The target is the cell division protein FtsZ C-terminal domain-containing protein from Arcobacteraceae.

Target sequence: MNENIIVDDADYKTILSKGGRVERFSGSFHNNDSEESVLKPIMNDLKYAKGLLVKFTLSNEDLSLGDIEKFMIKINEITNKDAAIIFGVYYEDLKAGTFKCDILISGLPEN

Starting nanobody binder, numbered sequentially along the chain: EVQLVESGGGLVQAGGSLRLSCVASGIRIRFARMAWYRQPPGNERDWVATIYFDLTEYADSVKGRFTVSRDNAKNTLYLQMNSLEPEDTATYYCWDQARNIWGQGTLVTVSS

A model of the two together, with the target as the first chain:
Amino acid sequence: MNENIIVDDADYKTILSKGGRVERFSGSFHNNDSEESVLKPIMNDLKYAKGLLVKFTLSNEDLSLGDIEKFMIKINEITNKDAAIIFGVYYEDLKAGTFKCDILISGLPEN
Amino acid sequence: EVQLVESGGGLVQAGGSLRLSCVASGIRIRFARMAWYRQPPGNERDWVATIYFDLTEYADSVKGRFTVSRDNAKNTLYLQMNSLEPEDTATYYCWDQARNIWGQGTLVTVSS
Repeated sequence: MNENIIVDDADYKTILSKGGRVERFSGSFHNNDSEESVLKPIMNDLKYAKGLLVKFTLSNEDLSLGDIEKFMIKINEITNKDAAIIFGVYYEDLKAGTFKCDILISGLPEN
Repeated sequence: EVQLVESGGGLVQAGGSLRLSCVASGIRIRFARMAWYRQPPGNERDWVATIYFDLTEYADSVKGRFTVSRDNAKNTLYLQMNSLEPEDTATYYCWDQARNIWGQGTLVTVSS
């Protein structure tokens, strides 16, 4: 079932309220890509984040929540267990097998 | 917009069992780090169990007796409580960690 999991303004406020440095990550991937390859650019940020707002946008043609669950599990494994993590899931007319990932990362230590 | 509603509490004899339910709306519990807490009469809330996907953790006081689980189709979190003791008497709450949202609680009373 292709039901959106909506993130709202309150969710953004929750994540941004963690303070600290904020980073953003965006990318397009295939559902067969490994968790490590997808998350490698932000691996260190995930370890120190106090808040994450993670949006997945899936190809409406052929992907479902089960296809991206491995990425959600991996994000939770890497991220500090006290951090707030909010997931959103959306569907668009994308190339078959592909999804977009947009992540707002907050509460990072200053440089 | 997120709401959590607990049910299934009641009076039970020591050694007995209960299953608590927490029905969620406004989130998909499949993707949420959810927990059960309990508040004994006149005391602070104590952590009981946490679930995220298939990963579970338990407070030492309940290990082997309590099991947290979920039904994704019903968007419902469960706490199966076995071998209940009078010390388990408390109001039980479910909690959405990311949003810091609590249900209203369900009372469990364990009589000797």

All structures and binding outcomes here are computed predictions, not measurements.

## Design 1: position 28

Would I regret ordering the binder with R to N at position 28, in CDR1?

Result: Not really; predicted binding is about the same. The salt bridge to target E3 goes, but contact with I5 stays, and binder R33 gains hydrogen bonds to the backbone of target N80 and A83. The bridge seems dispensable. The starting design remains the reference.

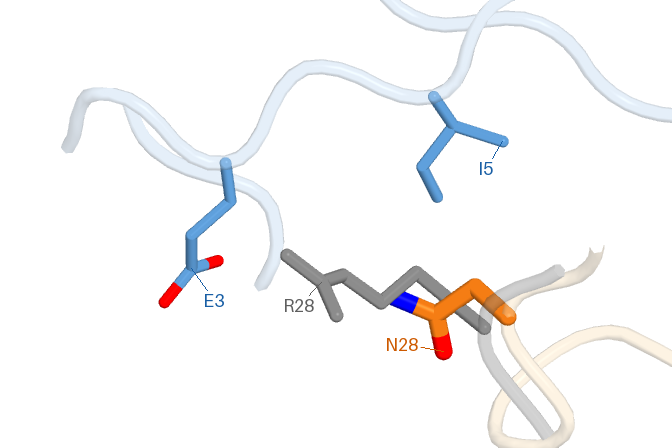
R to N at position 28 near target E3 and I5, with the old side chain gray, the new one orange and target residues blue. These views use one predicted model apiece and draw its polar contacts as dashes; the text follows the consensus of the predictions, so the two can differ.

## Design 2: position 30

If we change R to E at position 30, in CDR1, do we lose affinity?

Result: No, predicted affinity is roughly kept. R30 forms a salt bridge with target E69, while E30 makes no lasting contact. Reversing the charge is tolerated in this design, but the reference stays.

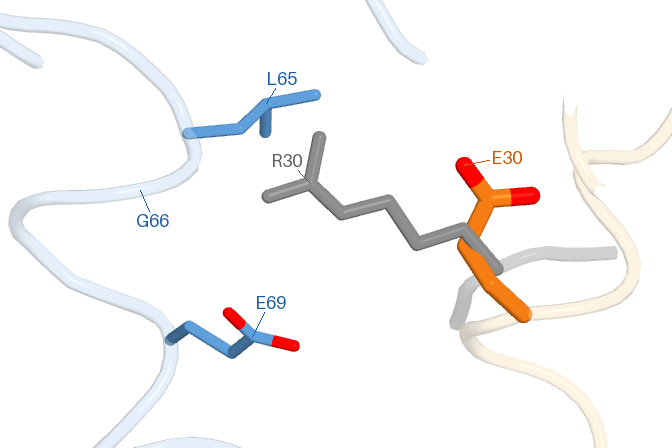
R to E at position 30, with target L65, G66 and E69.

## Design 3: positions 52 and 53

With Y to G at position 52 and F to G at position 53, both in CDR2, does the binder hold on as well?

Result: Yes, and it is predicted to hold better. Y52 hydrogen-bonds to the backbone of target M72 and rests against N76 and F87; F53 lies against E69, M72 and I73. The glycines only graze this helix.

Binder F31 loses target I5 and L65 but gains a backbone hydrogen bond to N76, and binder R33 bonds to the backbone of target T79 and N80. Removing the rings may let CDR1 settle differently, though neither edit can be credited alone. Both carry forward into the new reference.

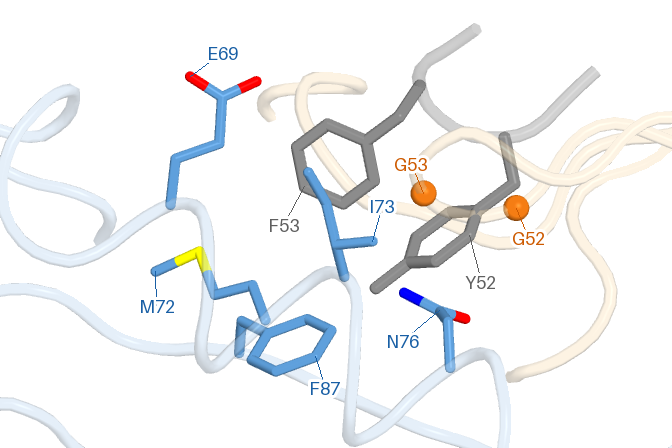
Y to G at position 52 and F to G at position 53, with target E69, M72, I73, N76 and F87.

## Design 4: position 54

Is D to F at position 54, in CDR2, an edit I'd regret?

Result: Probably; predicted binding gets much worse. F54 keeps contact with target I73 and removes a negative charge near E69, which sounds helpful. However, binder L55 loses contact with target E77, so the ring may displace the loop. The edit is dropped.

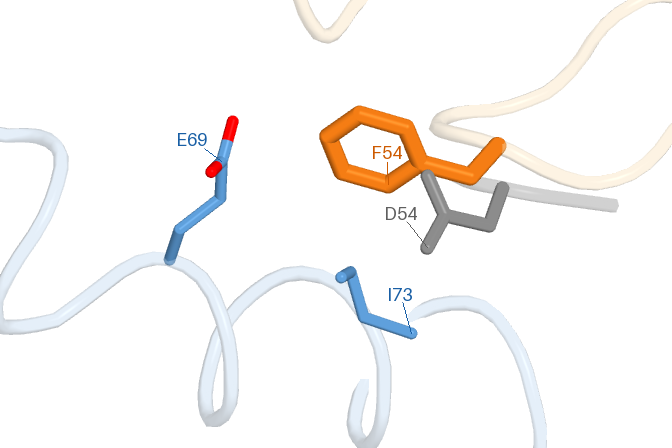
D to F at position 54, with target E69 and I73.

## Design 5: position 31

Does F to Y at position 31, in CDR1, cost affinity?

Result: No, predicted affinity rises. Y31 keeps the contacts with target E69, M72 and F87 and the backbone hydrogen bond to N76. It also reaches I5 and L65 and hydrogen-bonds to E69. Tyrosine plausibly suits a hydrophobic patch with an acidic rim, offering both a ring and a hydroxyl. Binder D54 also gains a backbone hydrogen bond to target E77. This becomes the reference.

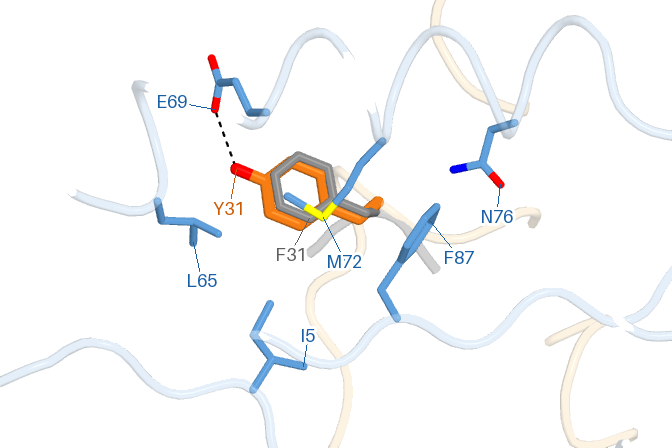
F to Y at position 31, with target I5, L65, E69, M72, N76 and F87.

## Design 6: positions 53 and 57

Is the grip as good with G to V at position 53 and E to K at position 57, both in CDR2?

Result: No, the modelled grip is far weaker. V53 presses against target I73 and N76, which glycine only brushes. K57 loses the salt bridge that E57 makes with target K81, and binder Y31 loses its hydrogen bond to target E69. Crowding, charge reversal or both could be responsible. Neither edit is kept.

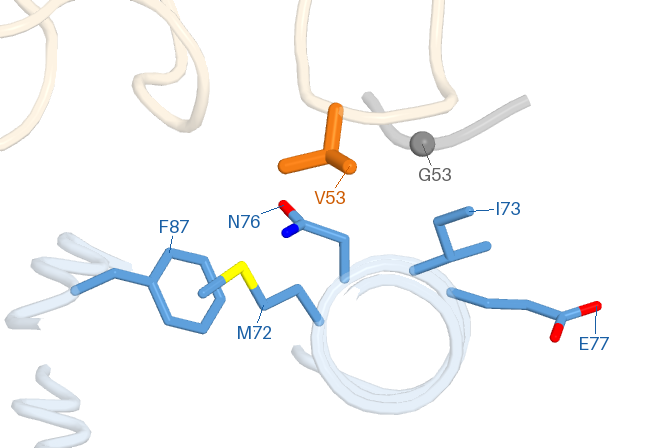
G to V at position 53, with target M72, I73, N76, E77 and F87.

## Design 7: position 30

Would I be sorry to order R to Q at position 30?

Result: Probably; predicted binding gets worse. The salt bridge with target E69 becomes a neutral hydrogen bond, and binder D54 loses its bond to target E77. Since glutamate here is tolerated in the starting design, charge alone does not explain this; the effect may depend on the surrounding residues. R30 stays.

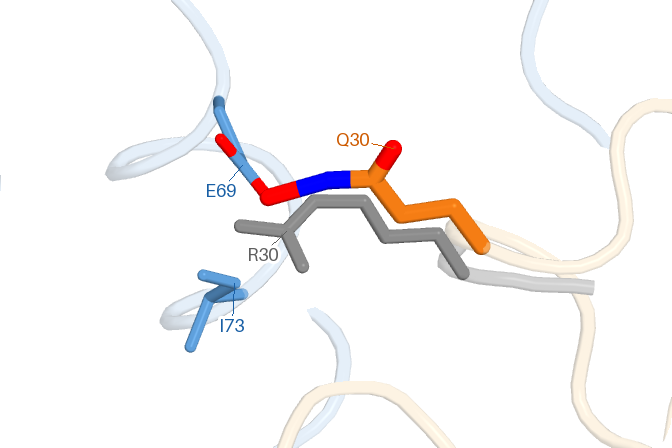
R to Q at position 30, with target E69 and I73.

## Design 8: position 55

If we make L to N at position 55, in CDR2, do we give up affinity?

Result: Yes, predicted affinity falls. L55 leans on target E77, whereas N55 hardly reaches it. Leucine probably covers the nonpolar stem of the glutamate better than a polar amide can. The reference is unchanged.

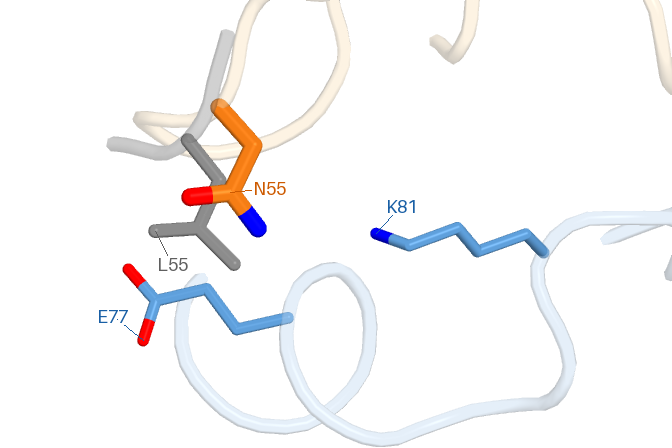
L to N at position 55, with target E77 and K81.

## Design 9: positions 31 and 33

Does a variant with Y to D at position 31 and R to Q at position 33, both in CDR1, hold on as well?

Result: No, predicted binding is far worse, and the binder cannot be placed reliably. The edits remove the ring against target M72 and F87, and the arginine that bonds to the backbone of target N76, T79, N80, K81 and A83. Either loss could matter, and both edits are dropped.

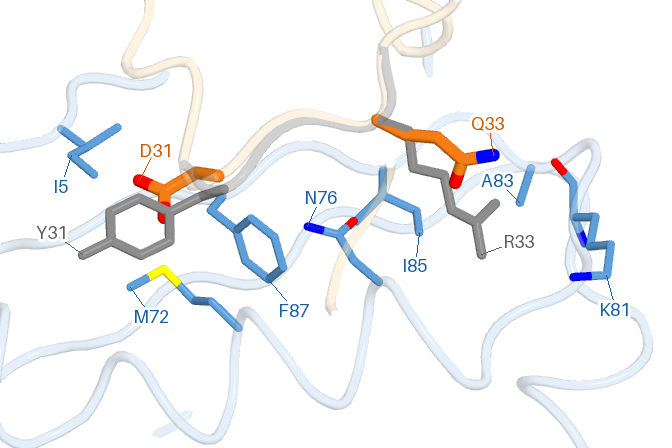
Y to D at position 31 and R to Q at position 33, overlaid on the reference pose, with target M72, N76, K81, A83 and F87.

## Design 10: positions 30 and 53

Would I regret combining R to Q at position 30 with G to F at position 53?

Result: Probably; predicted binding is much worse. Q30 scarcely meets target E69. F53 contacts target M72, I73, N76 and F87, but the backbone bonds from binder Y31 to target N76 and binder D54 to target E77 disappear. Q30 alone costs less, suggesting that bulk at 53 adds to the damage. The reference stands.

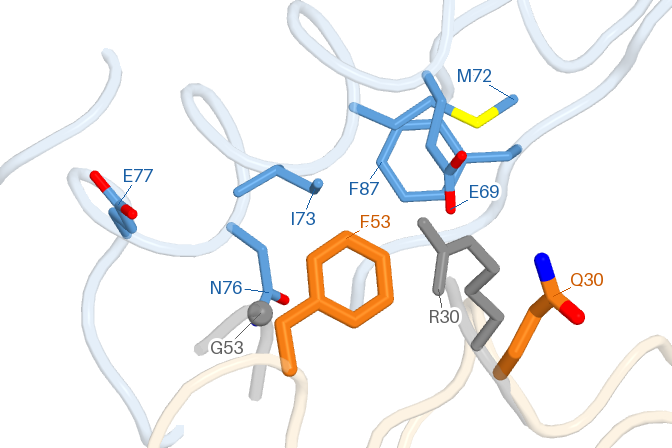
R to Q at position 30 and G to F at position 53, with target E69, M72, I73, N76, E77 and F87.

## Design 11: position 99

Do we lose affinity with R to G at position 99, in CDR3?

Result: Yes, predicted affinity falls steeply, and no dependable bound arrangement emerges. R99 pairs with target D11 and lies against I86. Glycine offers neither charge nor side chain and may also loosen the loop. R99 is retained.

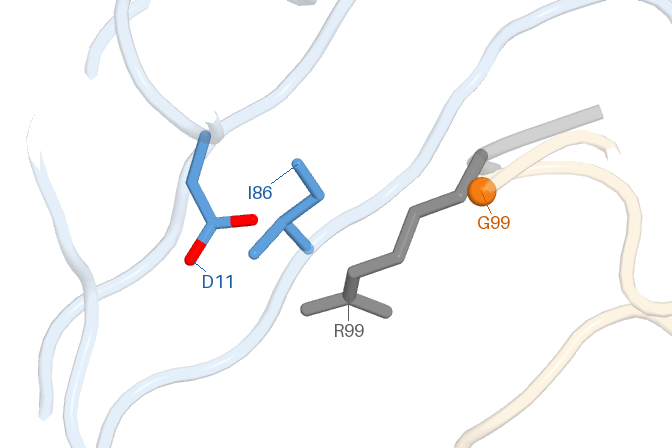
R to G at position 99, with target D11 and I86.

## Design 12: position 33

Does the binder keep its hold with R to S at position 33?

Result: No, the predicted hold is far weaker, and its position on the target is uncertain. R33 hydrogen-bonds to the target backbone where the helix ends in a loop, and nestles against N76, T79, K81 and I85. Serine is probably too short to do this. Made alone, this edit singles out R33 as important, and it is dropped.

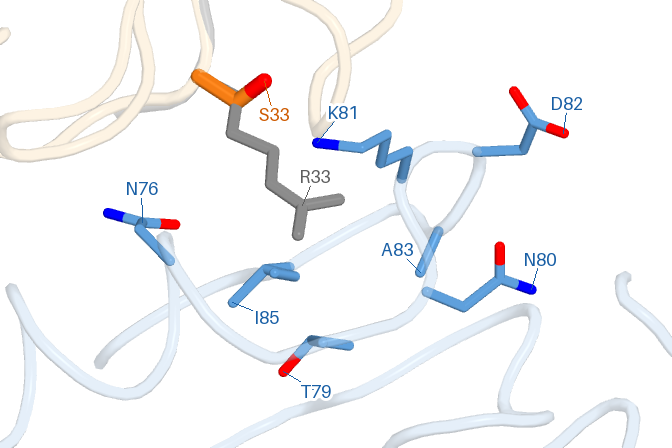
R to S at position 33, overlaid on the reference pose, with target N76, T79, N80, K81, A83 and I85.

## Design 13: positions 33 and 97

Are R to L at position 33 and Q to R at position 97, in CDR3, edits I'd regret?

Result: Probably; predicted binding is far worse, with no trustworthy placement. In the reference, binder R33 and Q97 both bond to the backbone of target K81 and A83. Leucine's side chain cannot hydrogen-bond, and the new arginine apparently does not compensate, though its own effect is unknown. Neither edit is kept.

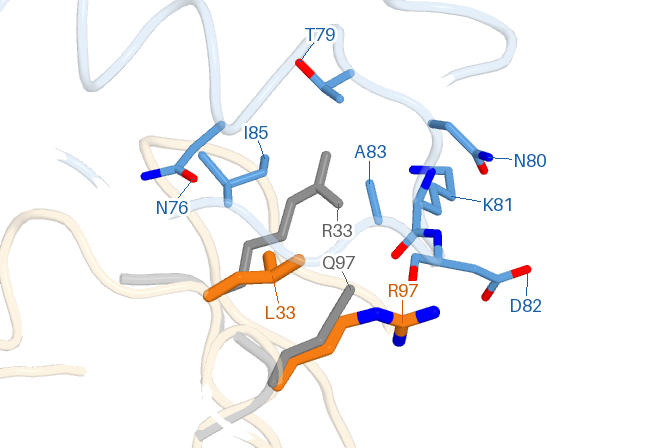
R to L at position 33 and Q to R at position 97, overlaid on the reference pose, with target N76, K81, D82, A83 and I85.

## Design 14: position 32

If we change A to Q at position 32, in CDR1, does affinity suffer?

Result: Yes, predicted affinity drops sharply. A32 just brushes target N76; Q32 instead grazes I85 and F87, and binder R33 no longer rests against target N76. These small shifts do not fully explain the drop, though glutamine may crowd its neighbours. A32 stays.

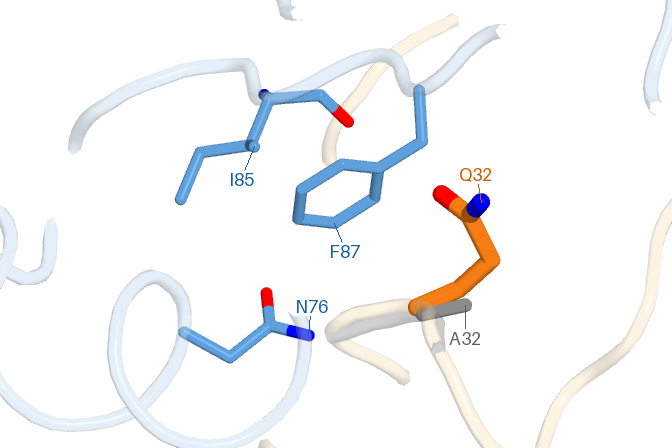
A to Q at position 32, with target N76, I85 and F87.

## Design 15: positions 31 and 33

Is the hold as firm with Y to Q at position 31 and R to F at position 33?

Result: No, it is predicted to be far weaker, with no reliable binding geometry. Glutamine lacks the ring that covers target M72 and F87, and phenylalanine cannot supply arginine's bonds to the target backbone. Their shares of the loss cannot be separated. The reference is unchanged.

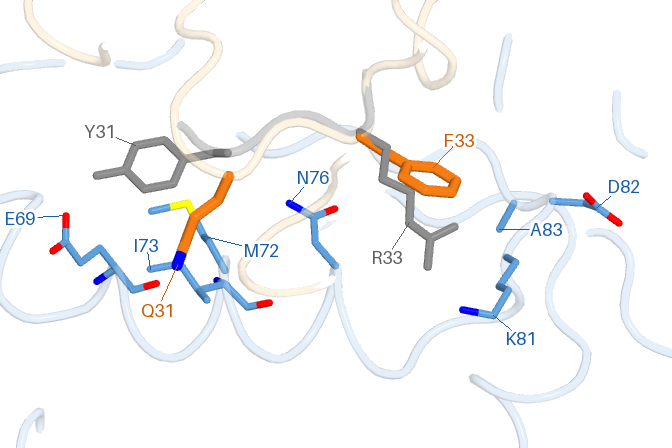
Y to Q at position 31 and R to F at position 33, overlaid on the reference pose, with target E69, M72, N76, K81 and A83.

## Design 16: position 54

Would I regret ordering D to Y at position 54?

Result: Probably; predicted binding gets much worse. Y54 hydrogen-bonds to target E69 and contacts I73, but loses the backbone bond to E77. As with phenylalanine, a ring here seems to disturb how CDR2 meets E77, outweighing relief from a nearby like charge. D54 stays.

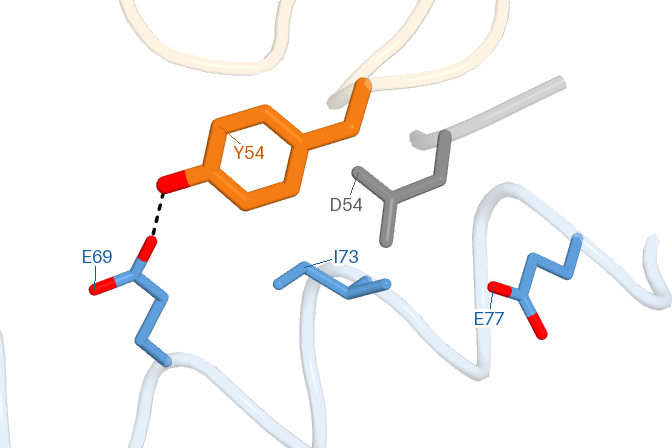
D to Y at position 54, with target E69, I73 and E77.

## What this target wants

Design 5 is the best overall, predicted to bind far better than the start, with a confidently modelled interface. It carries F to Y at position 31, Y to G at position 52 and F to G at position 53.

Final sequence: EVQLVESGGGLVQAGGSLRLSCVASGIRIRYARMAWYRQPPGNERDWVATIGGDLTEYADSVKGRFTVSRDNAKNTLYLQMNSLEPEDTATYYCWDQARNIWGQGTLVTVSS

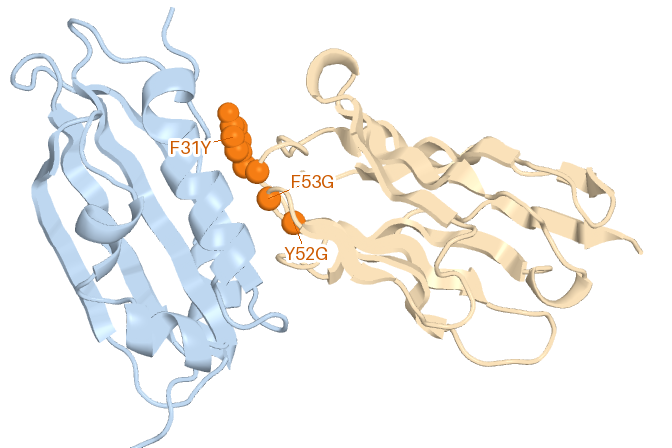
The final complex, with the target pale blue, the binder pale orange and side chains that differ from the start as orange spheres.

The predictions favor tyrosine at binder position 31, covering the target's hydrophobic patch and bonding to E69. They favor arginine at 33 for the target backbone between N76 and A83, and arginine at 99 for target D11 and I86. Binder R30 and L55 add support at target E69 and E77. Binder E57 and Q97 also make polar contacts, but neither is tested alone.

The predictions also favor leaving room, with alanine at binder position 32, the glycine pair at 52 and 53, and aspartate at 54. They argue against replacing R33 or R99, or adding bulk at 32, 53 or 54, even when it makes new contacts.